# Mutating a minibinder against a Micromonospora DUF6221 family protein

The target was a DUF6221 family protein from Micromonospora.

Target sequence: MDDLVTWLRAQLDEDERVATAARQAAPGAWVSMYRDVHAIDSQAGSTSRVLTADTGVLAVHAARQDPARVLRRVTAQRRILDLHTGAHECSTLVYRQGVPEVDAFSYVLETEHCTTVLLLAAEYADQPGYQPEWRPE

Starting binder sequence: DDEIEELIKEIAKLMSPPLAKTLIQVVKLAARYAVERGDDDENGEPSRFLQRFMARNNFDEEQQKLAKALYKKMKKKMKKKKKQ

A model of the two together, with the target as the first chain:
Amino acid sequence: MDDLVTWLRAQLDEDERVATAARQAAPGAWVSMYRDVHAIDSQAGSTSRVLTADTGVLAVHAARQDPARVLRRVTAQRRILDLHTGAHECSTLVYRQGVPEVDAFSYVLETEHCTTVLLLAAEYADQPGYQPEWRPE
Amino acid sequence: DDEIEELIKEIAKLMSPPLAKTLIQVVKLAARYAVERGDDDENGEPSRFLQRFMARNNFDEEQQKLAKALYKKMKKKMKKKKKQ
């Protein structure tokens, strides 16, 4: 296991830790109302106030990033990462005469990282330990 | 209020106990915001809050009708208390 994959898994683990704690503190789907964000737990039959933002647009944005959505994203990204870790075949888009085509012969060695892994890591480019050489081209 | 109680009874017939309980809390919350902000518009944010909840939970026409009726009655009740 190399530095990029290890580092990226740690970022996903941190997102999972933060989202799991937030779900426990404010279970249910987060929805906005004016500047407020409420958690609505349809299984428990309860609602709670999560936060009040400085503006309504900030509350809308915050509610869209609720813990359940983050956890689903982390799960999906881990599965994508697992498919693209180690030696594997990768299909990518290439442009021929301006038309996108799939290149089914992109073989990636165990010591390499495909563009897909680099793109996953790019989400965390603002985090400590991100290396500039991981930037996707 | 007898009308609110009747609506709650009808709601309880049409959905699971947790969903019915959640709907009542959502309606109370939306009604409180509507009265506090003076926002009675059906396109206002409290009404849209209730509408998104109903859409997320796949309410049919009868469920929507009861939820909207409960919302209207709760707003009316809260406005009377606020003006006293």
């Amino acid at each position: 296991m190399d530095d990029l994959v290890t580092w990226l898994r740690a970022q996903l683990d941190e997102d999972e830790r933060v989202a799991t704690a937030a779900r426990q503190a404010a279970p249910g789907a987060w929805v906005s109302m004016y500047r407020d964000v409420h958690a609505i737990d349809s299984q428990a039959g309860s609602t709670s106030r999560v936060l009040t933002a400085d503006t309504g647009v900030l509350a809308v944005h915050a509610a869209r990033q609720d813990p359940a959505r983050v956890l689903r994203r982390v799960t999906a990204q881990r599965r994508i990462l697992d498919l693209h870790t180690g030696a594997h075949e990768c299909s990518t888009l290439v442009y021929r005469q301006g038309v996108p085509e799939v290149d089914a012969f992109s073989y990636v060695l165990e010591t390499e990282h495909c563009t897909t892994v680099l793109l996953l890591a790019a989400e965390y480019a603002d985090q400590p330990g991100y290396q500039p050489e991981w930037r996707p081209e | 209020d007898d009308e609110i109680e009747e609506l709650i009874k009808e709601i309880a017939k049409l959905m699971s106990p947790p969903l019915a309980k959640t709907l009542i809390q959502v309606v109370k919350l939306a009604a409180r915001y509507a009265v506090e902000r003076g926002d009675d518009d059906e396109n206002g944010e409290p009404s849209r809050f209730l509408q998104r909840f109903m859409a997320r939970n796949n309410f049919d026409e009868e469920q929507q009708k009861l939820a909207k009726a409960l919302y209207k009655k709760m707003k009316k009740k809260m406005k009377k208390k606020k003006k006293q």

Every structure and binding outcome described here was computed, and none was measured.

## Y33→I and F53→W

Y33→I with F53→W yielded a binder predicted to grip the target less firmly than the starting design. Binder Y33, on helix 2, had lain against target M33, Y34, D36 and H38 and hydrogen-bonded to D36 and H38. Isoleucine, shorter and without a hydroxyl, reached only M33 and Y34. On helix 3, binder W53 met target I40 as phenylalanine had, so the lost polar contacts were the more visible explanation. The starting design remained the parent sequence, meaning the best design so far.

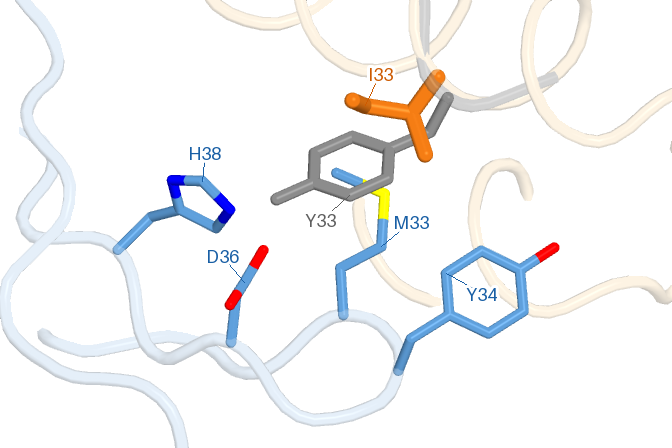
Y33→I beside target M33, Y34, D36 and H38, with the old side chain gray, the new one orange and target residues blue. Throughout, dashed lines are the polar contacts of just the one model drawn; only those that persist from model to model count as bonds in the text.

## P18→S, L29→E and P46→M

Together, P18→S, L29→E and P46→M lowered predicted affinity. Binder S18 hydrogen-bonded to the backbone of target S42 and Q43, and binder M46 kept proline's partners. However, position 29 shifted from target H38 to M33, placing a carboxylate against a nonpolar side chain, probably a poor match. Binder K21 and T22 also lost their packing against target G45.

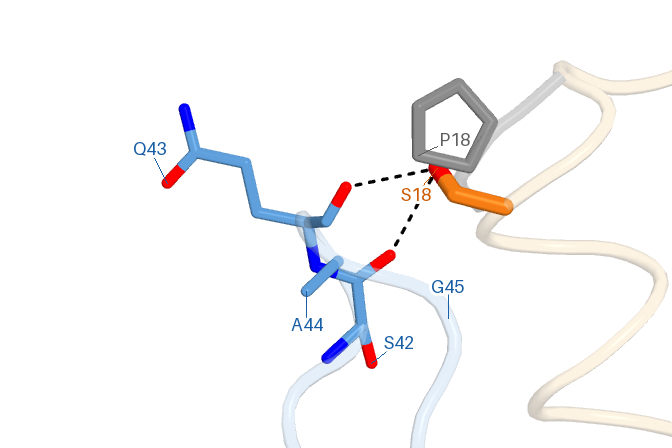
P18→S beside target S42, Q43, A44 and G45.

## L19→W, A30→L and E45→R

The verdict on L19→W, A30→L and E45→R was much poorer predicted binding, with no reliable model of the complex. Binder E45 had rested against target Y34 and hydrogen-bonded to its backbone, while binder L19 and A30 had only grazed target S42 and M33, respectively. Added bulk or the reversed charge may have been responsible.

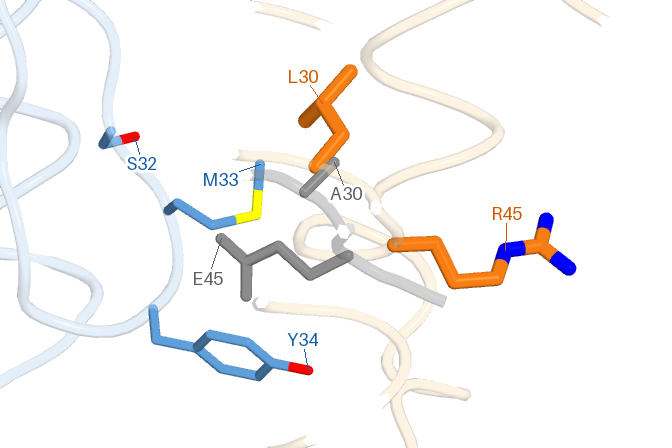
E45→R and A30→L near target S32, M33 and Y34.

## K21→Y, Y33→H and E45→T

With K21→Y, Y33→H and E45→T, the binder was expected to bind far less readily, and its placement became uncertain. All the replaced residues had touched the target: K21 at target G45, and Y33 and E45 around target Y34. Histidine and threonine are shorter than their predecessors and may have been unable to reach the same hydrogen-bond partners.

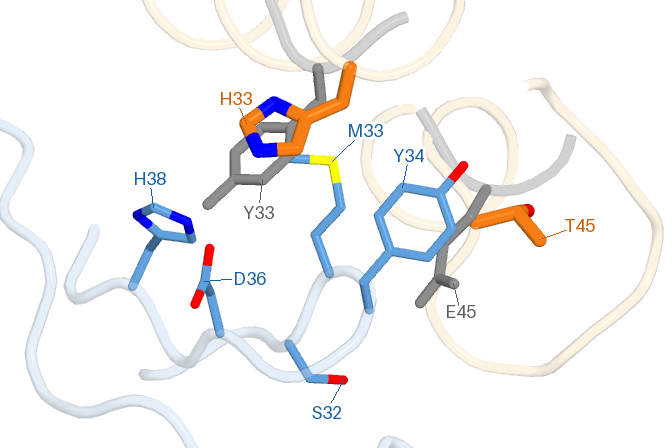
Y33→H and E45→T near target M33, Y34, D36 and H38.

## Q25→F, V26→A and P46→L

Q25→F, V26→A and P46→L produced a mutant with a far weaker predicted grip than the parent sequence. No dependable bound structure emerged. Binder V26 had covered target I40, binder P46 had fitted against target M33 and Y34, and binder Q25 had brushed target G45 and T47. Alanine offers less nonpolar surface, and replacing proline frees the backbone, so several causes were plausible.

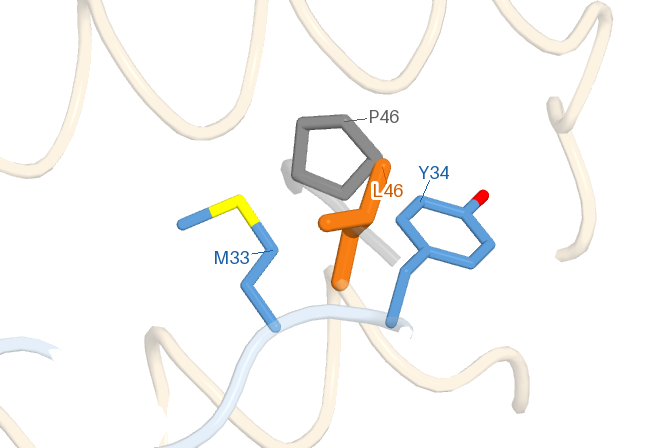
P46→L beside target M33 and Y34.

## L19→E and Y33→W

L19→E and Y33→W sharply reduced computed affinity and left the binding geometry unresolved. Tryptophan is aromatic, but it is bulkier than tyrosine and lacks the hydroxyl suited to target D36 and H38. Binder L19 had scarcely met the target, so any harm from a charge there may have come through the binder's own fold.

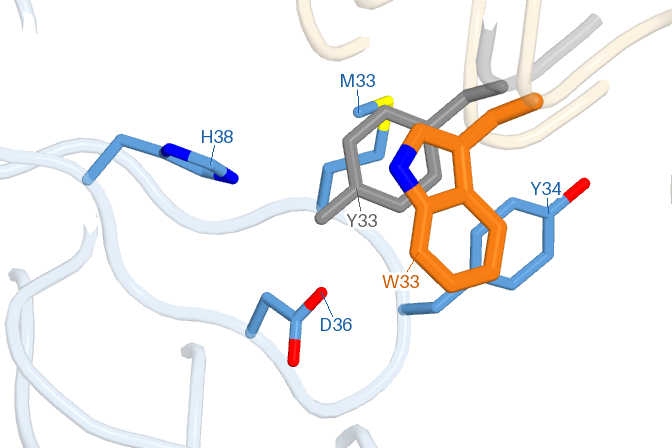
Y33→W beside target M33, Y34, D36 and H38.

## E3→D, K9→E and R32→K

The net result of E3→D, K9→E and R32→K was essentially unaffected binding in the prediction. None of these binder positions held a steady target contact before or after, which probably explained why even a charge reversal was tolerated. Binder Y33 lost its packing against target H38 without evident cost. The parent sequence was kept.

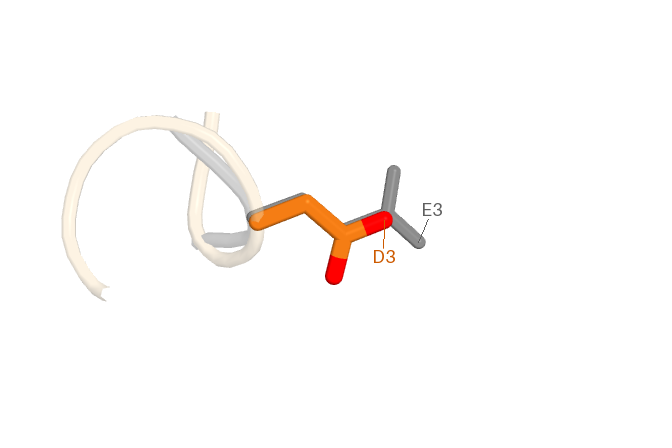
E3→D, with no target residue near enough to be drawn.

## P18→N, R37→Y and E45→P

Carrying P18→N, R37→Y and E45→P, the binder was predicted to bind more readily. Binder P18 had simply leaned on target Q43. Asparagine, whose amide can donate hydrogen bonds, bonded to the Q43 backbone and lay along the target loop from Q43 to G45. Nearby, binder Q25 gained hydrogen bonds to target G45 and T47.

Binder Y37 and P45 both set rings against target Y34, although the backbone hydrogen bond from E45 disappeared, as did the contact between binder F49 and target I40. Closer engagement of the loop plausibly outweighed such losses, but no mutation was tested alone. This mutant became the parent sequence.

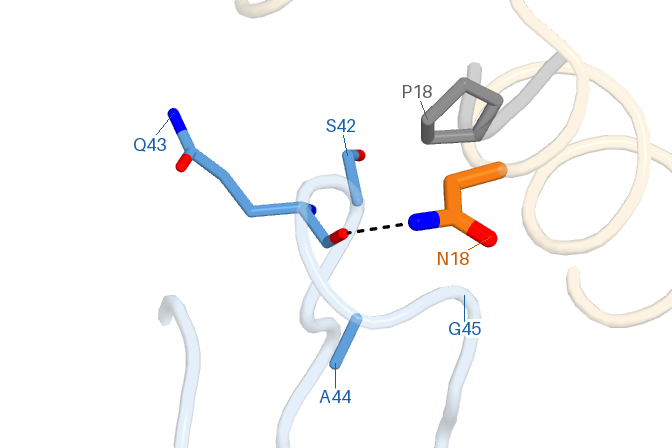
P18→N beside target S42, Q43, A44 and G45.

## R52→K, R56→L and K81→E

R52→K, R56→L and K81→E yielded a binder modelled to hold the target more firmly. Binder K52 settled against target V31, which arginine had only skimmed, and binder F49 regained target I40. Position 56 loosened its contact with target A29, while position 81 stayed off the interface. Smaller side chains may have let helix 3 sit better on the target's nonpolar strand residues. All three mutations were carried forward.

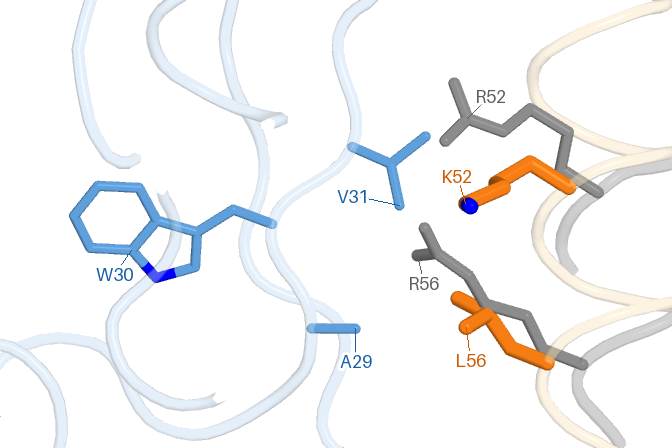
R56→L and R52→K near target A29, W30 and V31.

## Y33→V and F53→Y

Y33→V and F53→Y lowered predicted affinity greatly. Like isoleucine earlier, valine at binder position 33 retained target M33 and Y34 but gave up D36 and H38. Binder Y53 still touched target I40, though it brought a hydroxyl toward a nonpolar partner. Because the same two positions again changed together, their effects could not be separated.

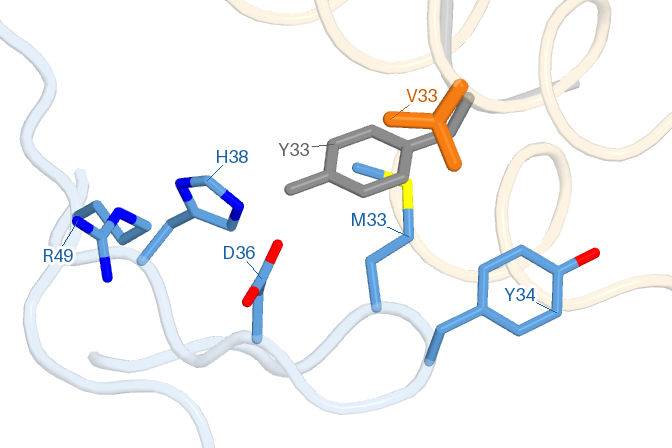
Y33→V near target M33, Y34, D36, H38 and R49.

## K21→R, Y33→K and P45→E

On balance, K21→R, Y33→K and P45→E left predicted binding about the same. Binder K33 lost target H38, but its long hydrocarbon stem lay against target M33 and Y34 while its amine formed a salt bridge with D36. That pairing may have stood in for tyrosine's hydrogen bonds, as isoleucine and valine could not. Binder E45 also recovered its bond to the target Y34 backbone, and binder R21 stayed against target G45. The mutations were not adopted.

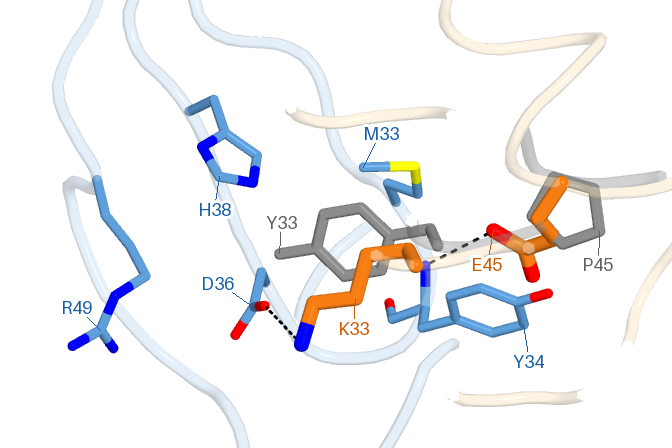
Y33→K and P45→E near target M33, Y34, D36, H38 and R49.

## Y37→F, F49→A and N57→H

After Y37→F, F49→A and N57→H, the binder was expected to bind less readily. Binder F49 had spanned target V31, M33, H38 and I40, whereas alanine reached only V31 and M33. Binder F37 kept target Y34, and binder H57 preserved a hydrogen bond to target S42. The missing ring at 49 was therefore the likeliest cause, although binder N18 also lost its packing along the target loop.

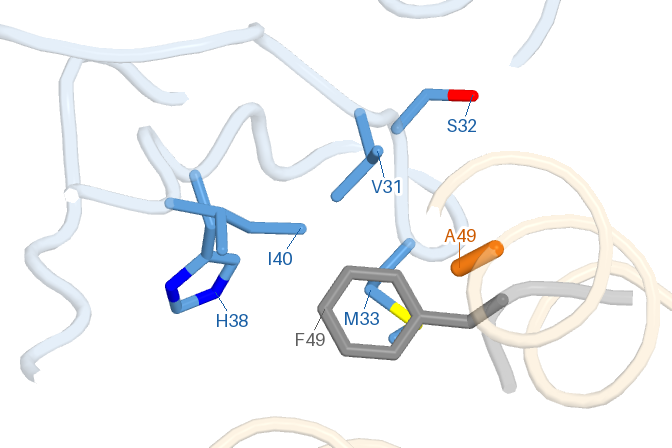
F49→A beside target V31, M33, H38 and I40.

## L19→F and P45→F

L19→F and P45→F gave a mutant predicted to grip far less firmly than the parent sequence. Binder F19 gained contact with target S42, but binder F45 found no steady partner, and its neighbor P46 came away from target M33 and Y34. Since both glutamate and proline had served at 45, the trouble may have been the bulky ring more than the loss of proline.

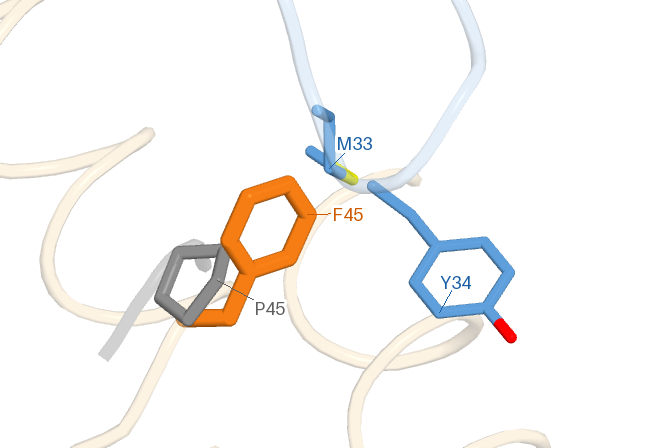
P45→F near target M33 and Y34.

## Y37→L, F53→D and L56→T

The combination of Y37→L, F53→D and L56→T cut modelled affinity steeply. Binder L37 still met target Y34, but binder D53 hardly reached target I40, and binder T56 made no lasting contact. Binder Q25 also lost its hydrogen bond to target G45. Exchanging an aromatic ring for a short, charged group beside isoleucine probably cost hydrophobic packing.

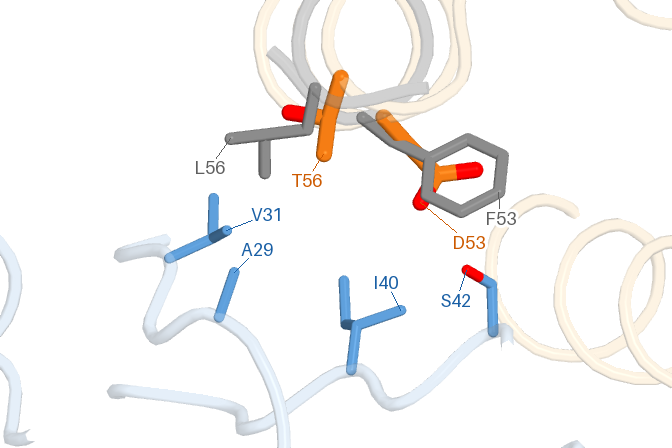
F53→D and L56→T near target A29, V31, I40 and S42.

## A30→S and N57→D

The outcome of A30→S and N57→D was improved predicted binding. The contacts did not explain it: binder S30 remained at the fringe of target M33, binder D57 hydrogen-bonded to target S42 as asparagine had, and binder N18 lost contact with target A44. A carboxylate can accept a stronger hydrogen bond than an amide, which offered one possible reason. Both mutations entered the parent sequence.

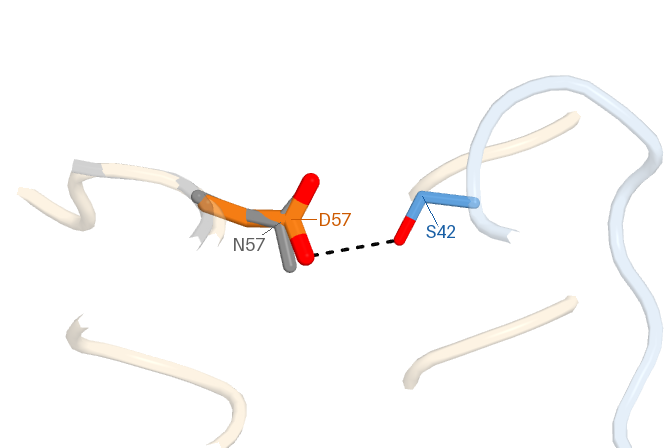
N57→D beside target S42.

## A20→L, S30→A and Y33→K

With A20→L, S30→A and Y33→K, the binder was predicted to bind much as before. Binder K33 again replaced tyrosine's hydrogen bonds with a salt bridge to target D36, this time without glutamate at 45. Binder position 20 stayed off the target, and position 30 remained marginal. Tolerance of alanine at 30 hinted that D57 had mattered more in the preceding gain. The parent sequence did not change.

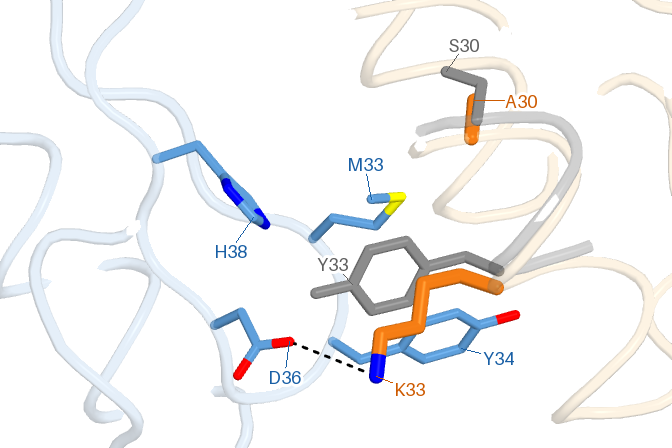
Y33→K and S30→A near target M33, Y34, D36 and H38.

## F49→Y and K52→V

F49→Y and K52→V yielded a binder with a much looser predicted hold on the target. Binder Y49 kept all of phenylalanine's partners, and binder V52 still touched target V31, so the contacts gave no clear reason. One possibility was the cost of burying a hydroxyl in a largely nonpolar patch without a hydrogen-bond partner.

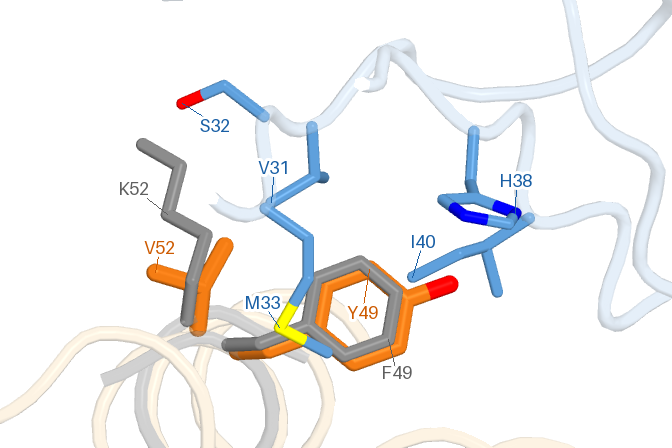
F49→Y and K52→V near target V31, M33, H38 and I40.

## Q25→K, Y33→F and D39→K

Q25→K, Y33→F and D39→K caused a large drop in computed affinity. Binder K25 kept the bond to the target G45 backbone but lost target S46 and T47. Binder F33 lost target D36 and H38, suggesting that tyrosine had relied on its hydroxyl there. Binder K39 lacked aspartate's hydrogen bond to target Y34. Each mutation removed hydrogen bonding, so any of them could have contributed.

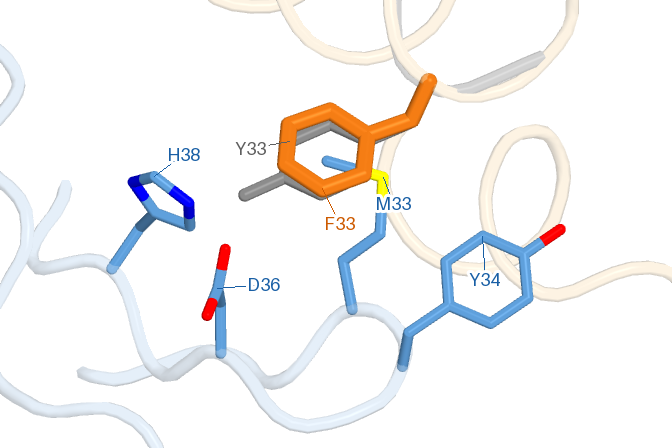
Y33→F beside target M33, Y34, D36 and H38.

## N18→Y, L56→Q and D57→N

For N18→Y, L56→Q and D57→N, the prediction was far poorer binding. Binder Y18 covered target Q43 through G45 but made no hydrogen bond to the Q43 backbone. On binder helix 3, Q56 left the interface, N57 only grazed target S42, and K52 lost target V31. Asparagine at 57 had bonded to S42 in earlier designs, so the combination may have shifted this helix. The mutant was set aside.

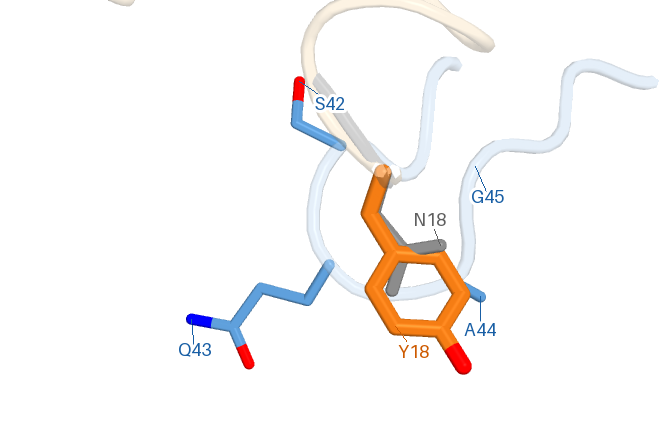
N18→Y beside target S42, Q43, A44 and G45.

## The final design

The best design carried P18→N, A30→S, R37→Y, E45→P, R52→K, R56→L, N57→D and K81→E. It was predicted to bind far better than the starting design, with a confidently modelled interface.

Final binder sequence: DDEIEELIKEIAKLMSPNLAKTLIQVVKLSARYAVEYGDDDENGPPSRFLQKFMALDNFDEEQQKLAKALYKKMKKKMKKEKKQ

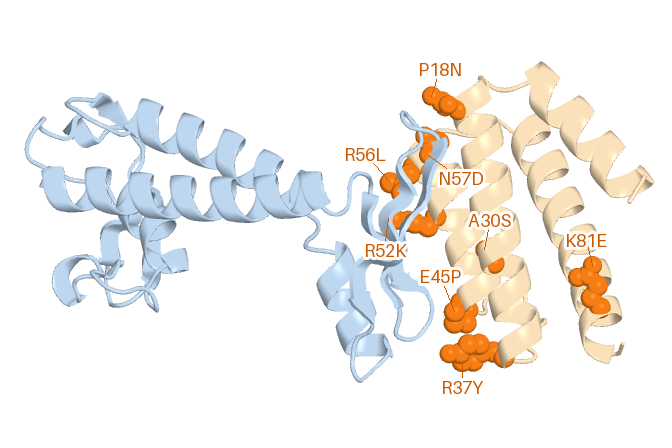
The final complex, with the target pale blue, the binder pale orange and side chains that differ from the start as orange spheres.

## What this target wants from a binder

The predictions favored nonpolar cover for target V31, M33 and I40, supplied by phenylalanines at binder positions 49 and 53, with V26, P46 and the stem of K52 alongside. At binder position 33 they favored a long side chain with a polar tip that reached target D36, either tyrosine or lysine. Target Y34 was well served by packing from binder Y37, P45 and P46 and a hydrogen bond from binder D39. Along target S42 to T47, the preference was for hydrogen-bonding groups: asparagine at binder position 18, glutamine at 25 and aspartate at 57.

Mutations always came in groups, so the cautions were inferences. The predictions disfavored binders with purely nonpolar residues, histidine or tryptophan at 33, replacements for F49 or F53 (even tyrosine), substitutions at L19, or aromatic rings at 18, 25 or 45.